Substitutions in a minibinder against a bacterial WGR domain-containing protein

The starting design is a 65-residue minibinder that lies against a bacterial WGR domain-containing protein, pairing one strand with a target strand and resting a helix on the neighbouring, largely nonpolar surface. All structures are computed, and every reported effect rests on a prediction of interface quality, not on a measurement.

Target sequence: MFDLLTIALEAHSEELNRHRRYEVSVGRDLLGDWVVWVHYGRVGTPLRELRLVSPDLEEARTVVQDRLRRRLSAPKRIGCRYTLRQLNTPNGMQLSEWVSPTMMADLV

Starting binder sequence: NNHNPITIDFRKAETADEFLEYIAIYKAELRQMVRDNGGKADQTVKDLWLLLSQLEAKYGEEAAQ

Predicted structure:
């Protein structure tokens, strides 16, 4: 799979010694199924991976939105917020179709 | 009006001023893309412009503190 829509977030607190990364990637495989990857863990270590494959676009969109929405509770849960570190928007995929402008405003 | 993939990367930015420097560069690139597309912004450009403007407001406030 080449050229994925990728949204990479990081949450850092020197006080709490927190350095977390949360990366969501989505694209199509060769069979036309949607694949959502989540890579996460402490910055500077090998990241854990979660993977979902679905033929249904709306299911894939829901997974992406749910995973990102859950990061919005980080200030209350872990004492620091996630901020956007990287974004890749491949040709043929539009950010607003996967992350609403309202949700993106909350993530920044 | 397809175009190459667009990557925004802040991994080397640490301070609010550094984020603002990158934001300015990316906004300039989007402006050039609009000029190259006959003055028209497609949805991808509009999405990224809104995102960068939100980040600019955030880091502009942080830099002023």
């Amino acid at each position: 799979m080449f050229d994925l829509l990728t949204i990479a977030l990081e949450a850092h607190s020197e006080e709490l010694n927190r350095h977390r990364r949360y990366e969501v990637s989505v694209g199509r495989d060769l069979l036309g199924d949607w694949v959502v990857w989540v890579h996460y863990g402490r910055v500077g270590t090998p990241l854990r991976e979660l993977r979902l494959v679905s033929p249904d676009l709306e299911e894939a969109r829901t997974v992406v939105q749910d995973r990102l929405r859950r990061r919005l509770s980080a200030p209350k849960r872990i004492g620091c917020r996630y901020t956007l570190r990287q974004l890749n928007t491949p040709n043929g995929m539009q950010l607003s179709e996967w992350v609403s402008p309202t949700m993106m405003a909350d993530l920044v | 009006n397809n175009h190459n993939p667009i990557t925004i990367d802040f991994r080397k930015a640490e301070t609010a001023d550094e984020f603002l420097e990158y934001i300015a560069i990316y906004k300039a690139e989007l402006r050039q893309m609009v000029r190259d597309n006959g003055g028209k912004a497609d949805q991808t450009v509009k999405d990224l412009w809104l995102l960068l403007s939100q980040l600019e407001a955030k880091y502009g406030e942080e830099a002023a503190q």

In the binder's first strand and the loop after it, I6, I8 and F10 form backbone hydrogen bonds with target T89, L87 and R85, respectively. In its second helix, D47 hydrogen-bonds to target S96, while L50, L51 and L55 cover target L84, P101, M104 and V108. Below, residues belong to the binder unless marked as the target's. Each variant is made from and compared with the reference, the best design up to that point.

The first variant combines I8→L in the strand with L48→V in the second helix. I8 pairs with and packs against target L87, while L48 only grazes target L87, T89 and L95. Computed binding goes up sharply, and this variant becomes the reference. L8 keeps the same contacts and V48 remains marginal, but R11 gains a hydrogen bond to target Q86, and T44 gains one to the backbone of target M93. The reshaped side chains may let strand and helix settle better, although their contributions cannot be separated.

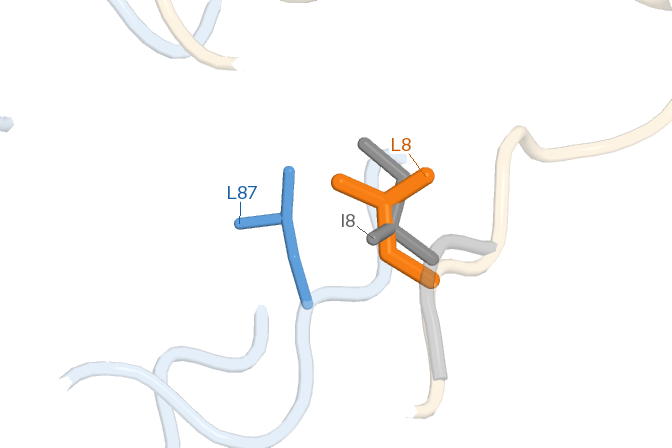
I8→L beside target L87, with the old side chain in gray, the new one in orange and the target in blue. These views use one predicted model apiece and draw its polar contacts as dashes; the discussion ignores those that don't recur across predictions.

D9→W replaces a strand residue lying against target Q86, and Y59→E changes a second-helix residue with no lasting target contact. The pair is predicted to impair binding severely. The binder can no longer be placed reliably, so contacts offer no explanation.

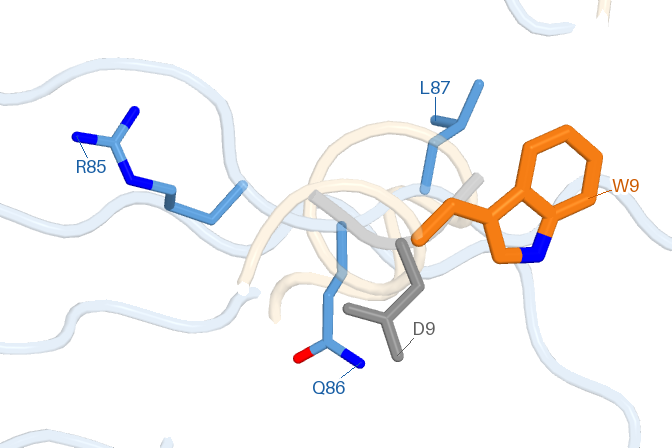
D9→W laid onto the reference pose, near target R85, Q86 and L87.

D47→L and L50→R both alter the second helix, where D47 hydrogen-bonds to target L95 and S96, and L50 rests on target P101. The modelled interface deteriorates markedly. Both new side chains still reach the target, but the hydrogen bonds from position 47 disappear. Leucine cannot replace a carboxylate as a hydrogen-bond acceptor, and arginine brings charge to a nonpolar proline ring, so either could contribute.

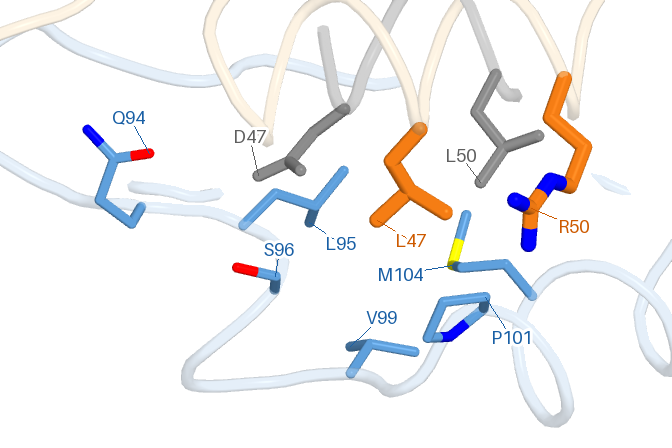
D47→L and L50→R with target L95, S96, V99, P101 and M104.

In H3→E with I6→L, the first site is a loop residue that brushes target N91, and the second pairs through its backbone with target T89. Computed binding goes down steeply, and no dependable bound arrangement emerges. Leucine favors strand geometry less than the β-branched isoleucine does, which might loosen the pairing, but the added charge is not ruled out.

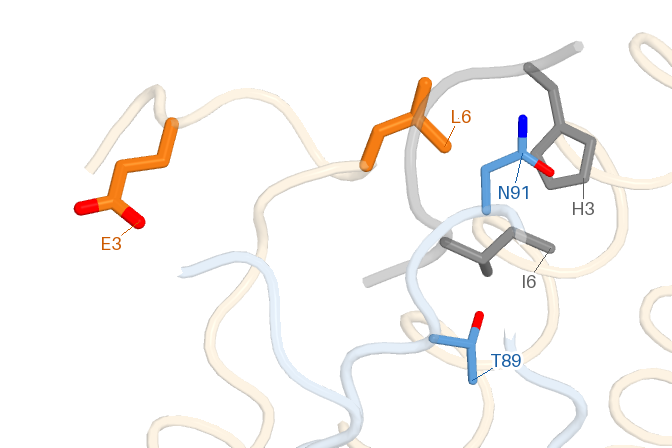
H3→E and I6→L overlaid on the reference pose, beside target T89 and N91.

I6→V and D9→E modify the strand where it meets target T89 and Q86. This combination is predicted to be strongly damaging. V6 preserves the backbone pairing and E9 gains a hydrogen bond to target Q86, but R11 loses its own bond to that residue. T44 and D47 also lose their bonds to the backbone of target M93 and L95, respectively. Conservative strand substitutions may therefore shift how the helix sits.

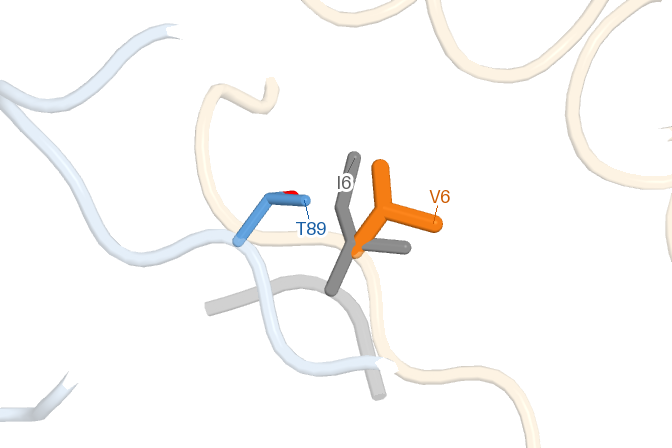
I6→V opposite target T89.

Another variant carries D47→S, at the residue bonded to target L95 and S96, and A57→E, at a helix position without a steady partner. It is predicted to impair binding greatly. S47 touches target L95 but makes none of the former hydrogen bonds, and E57 remains unengaged. Serine is plausibly too short to reach the groups that aspartate binds, though an indirect effect of E57 is possible.

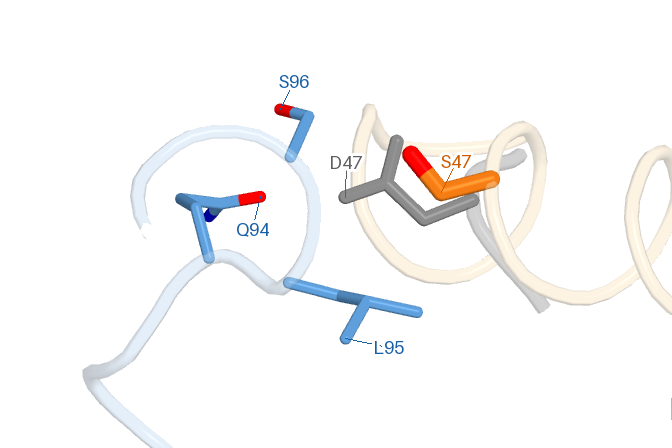
D47→S next to target Q94, L95 and S96.

D42→T changes a loop residue with no stable target contact, while Q54→L replaces a helix residue that touches target A105 and hydrogen-bonds to the backbone of target P101. The modelled interface improves, and both substitutions enter the reference. L54 lies against target M104, A105 and V108, and L50 now also reaches target M104; T42 has no steady contact at this stage. Nonpolar packing on this patch seems to outweigh the lost hydrogen bond, although the loop substitution may also help.

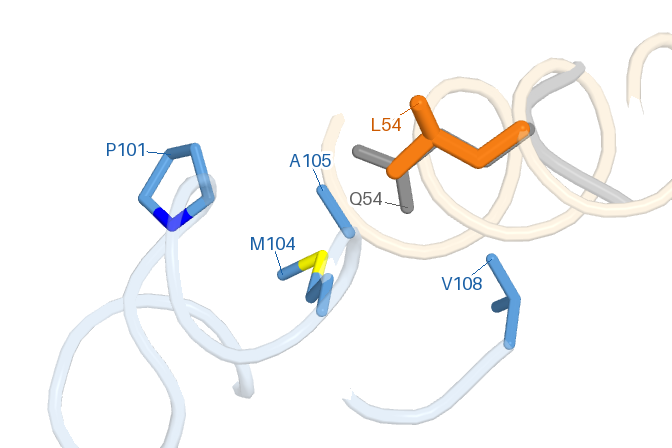
Q54→L among target P101, M104, A105 and V108.

H3→N is paired with L51→W. H3 skims target N91, and L51 packs from the second helix against target L84 and M104. The pair is predicted to be advantageous and is carried forward as the reference. N3 stays peripheral, whereas W51 retains the leucine's partners and adds target L95, V99 and L107. V48 now meets target L87, and L55 meets target L84. The large indole probably fills this hydrophobic hollow more completely, although it is not tested alone.

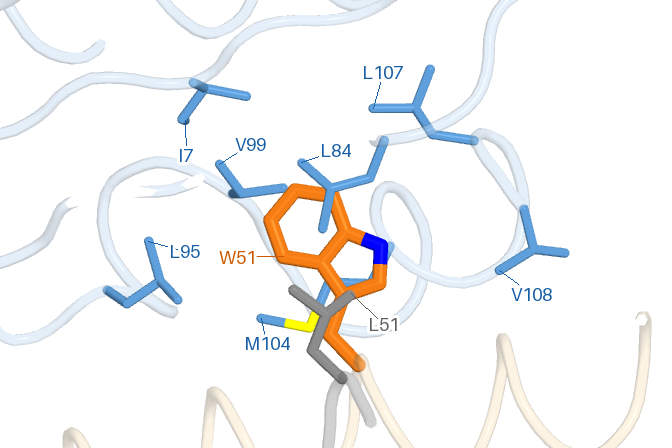
L51→W surrounded by target L84, L95, V99, M104 and L107.

R11→L and T44→Y replace two hydrogen-bonding residues: R11, in the loop after the strand, binds target Q86, and T44, early in the second helix, binds the backbone of target N91 and M93. Computed binding goes down by a wide margin. No trustworthy pose results, but a tyrosine ring may be too bulky where threonine sits close to the target loop.

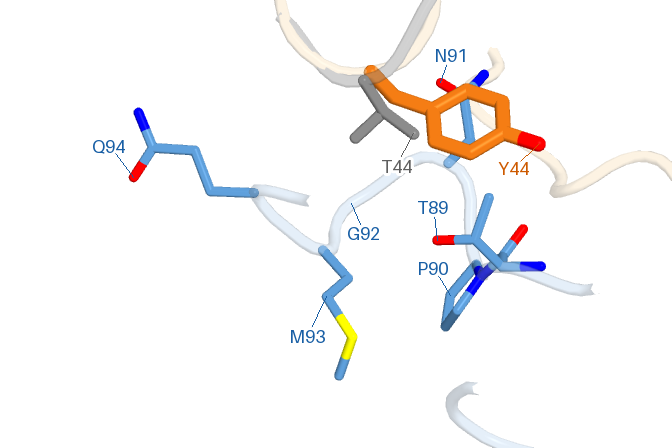
T44→Y placed on the reference pose, alongside target T89 through Q94.

R11→T changes the same partner of target Q86, this time with Q43→D at a helix position lacking a persistent contact. The variant is predicted to be tolerated, with binding about unchanged, and the reference is kept. T11 still touches target Q86, and D9 now supplies a hydrogen bond to it. Arginine thus appears dispensable here, perhaps because D9 compensates.

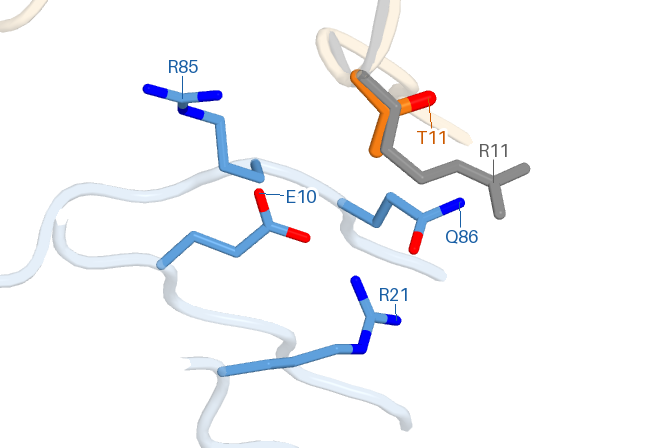
R11→T with target E10, R21, R85 and Q86.

L8→Y enlarges the strand residue paired with target L87, and L55→A shortens a helix residue resting on target L84 and V108. The modelled interface deteriorates substantially. Y8 pairs with target R85 instead and packs against target L84, while A55 touches target A105 and V108. This suggests a slip in strand register, possibly because the ring needs more room and the alanine leaves space for it.

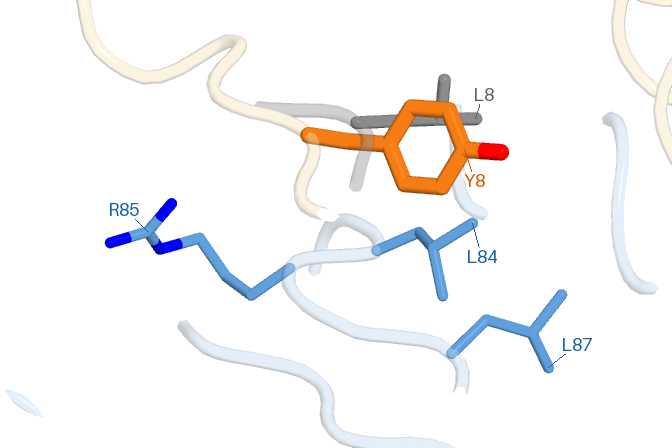
L8→Y near target L84, R85 and L87, with the reference binder laid onto the variant's pose.

D9→I and F10→Y alter adjacent residues at the end of the strand. D9 contacts target Q86, and F10 both pairs with and leans on target R85. Together they are predicted to be highly damaging. The binder's placement becomes uncertain, leaving it unclear whether the lost carboxylate or the added hydroxyl matters more.

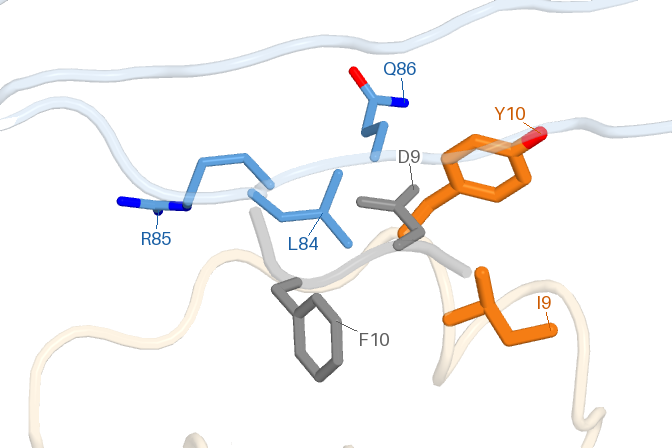
D9→I and F10→Y superimposed on the reference pose, by target L84, R85 and Q86.

In the second helix, L54→I changes the residue covering target M104 and A105, and L55→E the one covering target L84 and V108. Computed binding goes down drastically, with no well-defined complex. Burying a carboxylate among nonpolar side chains is probably costly, and β-branched isoleucine may also suit the helix less well.

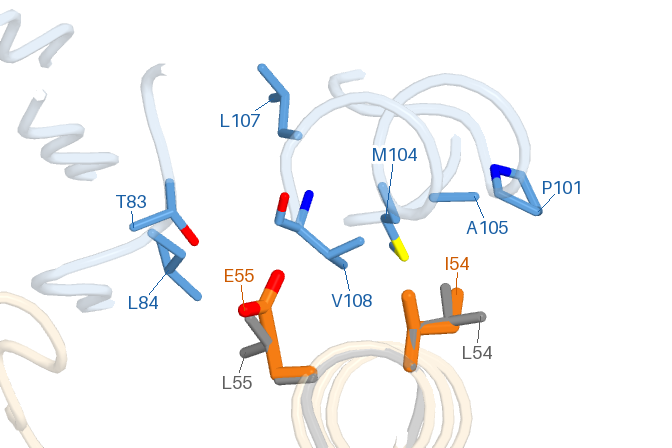
L54→I and L55→E set on the reference pose, facing target L84, M104, A105 and V108.

F10→D and F19→I replace two aromatic residues, in the loop and the first helix, that both lie against target R85. The substitutions are predicted to impair binding heavily, and the binder finds no reliable position. The rings may be needed to cradle the arginine side chain or to support the binder's own fold.

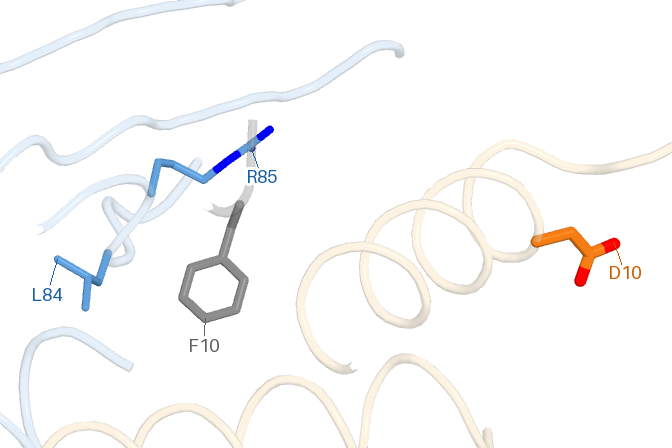
F10→D laid onto the reference pose, next to target L84 and R85.

R11→A accompanies D47→N. R11 hydrogen-bonds to target Q86, and D47 to both the side chain and backbone of target S96. The modelled interface deteriorates. A11 makes only glancing contact, and N47 keeps the side-chain bond but loses the backbone one. Because threonine is tolerated at position 11, the neutral amide at 47 is a plausible cause, though this variant does not isolate it.

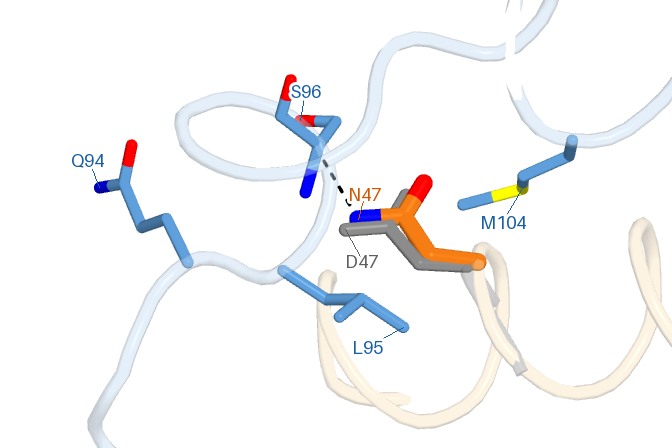
D47→N with target Q94, L95, S96 and M104.

D9→N alters the strand contact with target Q86, and W51→I replaces the ring spanning target L84, L95, V99, M104 and L107. Computed binding goes down. N9 keeps its contact, but I51 reaches only target L95 and M104. L50 and L54 also leave target M104, and V48 leaves target L87. The thinner packing probably outweighs a new salt bridge between R11 and target E10.

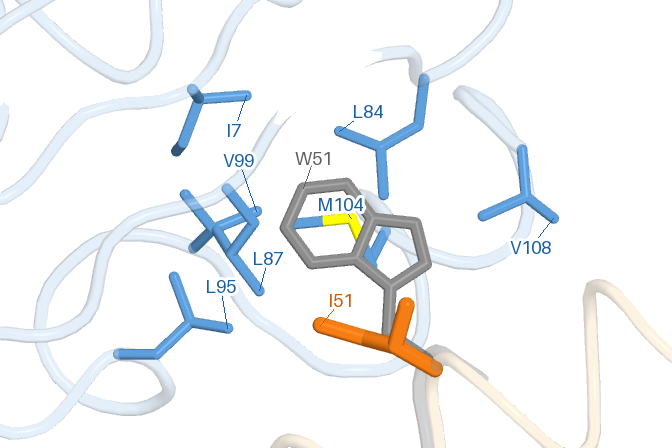
W51→I amid target L84, L87, L95, V99 and M104.

N2→Q and D47→E each lengthen a side chain by one methylene. In the opening loop, N2 hydrogen-bonds through its backbone to target N91, while D47 engages target L95 and S96. The variant is predicted to be very damaging. Q2 loses its contact, yet E47 keeps the aspartate's bonds and adds one to the backbone of target L95. W51 parts from target L107, and L55 from target L84. The longer acid might displace the helix, but these contacts do not fully explain so large an effect.

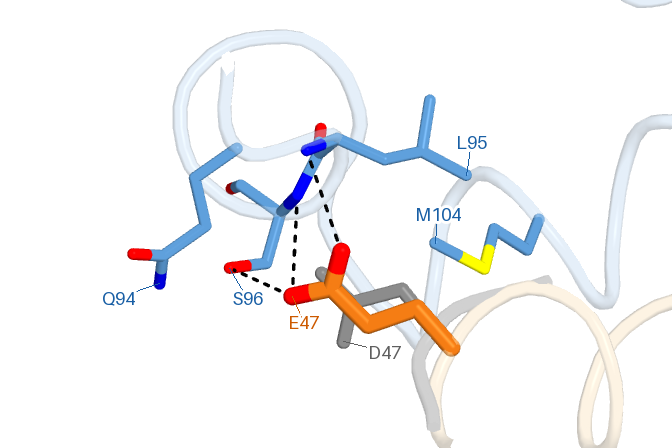
D47→E beside target Q94, L95, S96 and M104.

The best design overall carries H3→N, I8→L, D42→T, L48→V, L51→W and Q54→L. Its interface is confidently modelled, and its computed binding is far above that of the start.

Final binder sequence: NNNNPITLDFRKAETADEFLEYIAIYKAELRQMVRDNGGKATQTVKDVWLWLSLLEAKYGEEAAQ

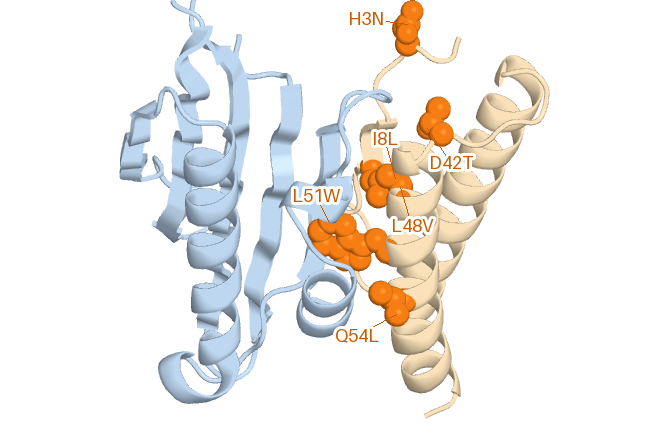
The final complex, with the target in pale blue, the binder in pale orange and side chains that differ from the start as orange spheres.

The predictions favor a binder that combines strand pairing with a well-packed helix, although paired substitutions make each single-site preference an inference. Positions 6, 8 and 10 carry the backbone pairing with target T89, L87 and R85, and fare best as isoleucine, leucine and phenylalanine, with D9 beside target Q86 and F19 against target R85. On the helix, the preferred arrangement is a large aromatic at 51 flanked by leucines at 50, 54 and 55, covering target L84, L95, V99, P101, M104, A105, L107 and V108. At the edge of this patch, the predictions favor short hydrogen-bonding side chains: threonine at 44 against the target loop and aspartate at 47 against target S96. Positions 11 and 43 appear to allow some polar variation. The predictions argue against bulky rings at 8, 9 or 44, charge or smaller side chains within the hydrophobic patch, loss of the phenylalanines at 10 and 19, and replacement of D47, even by asparagine or glutamate.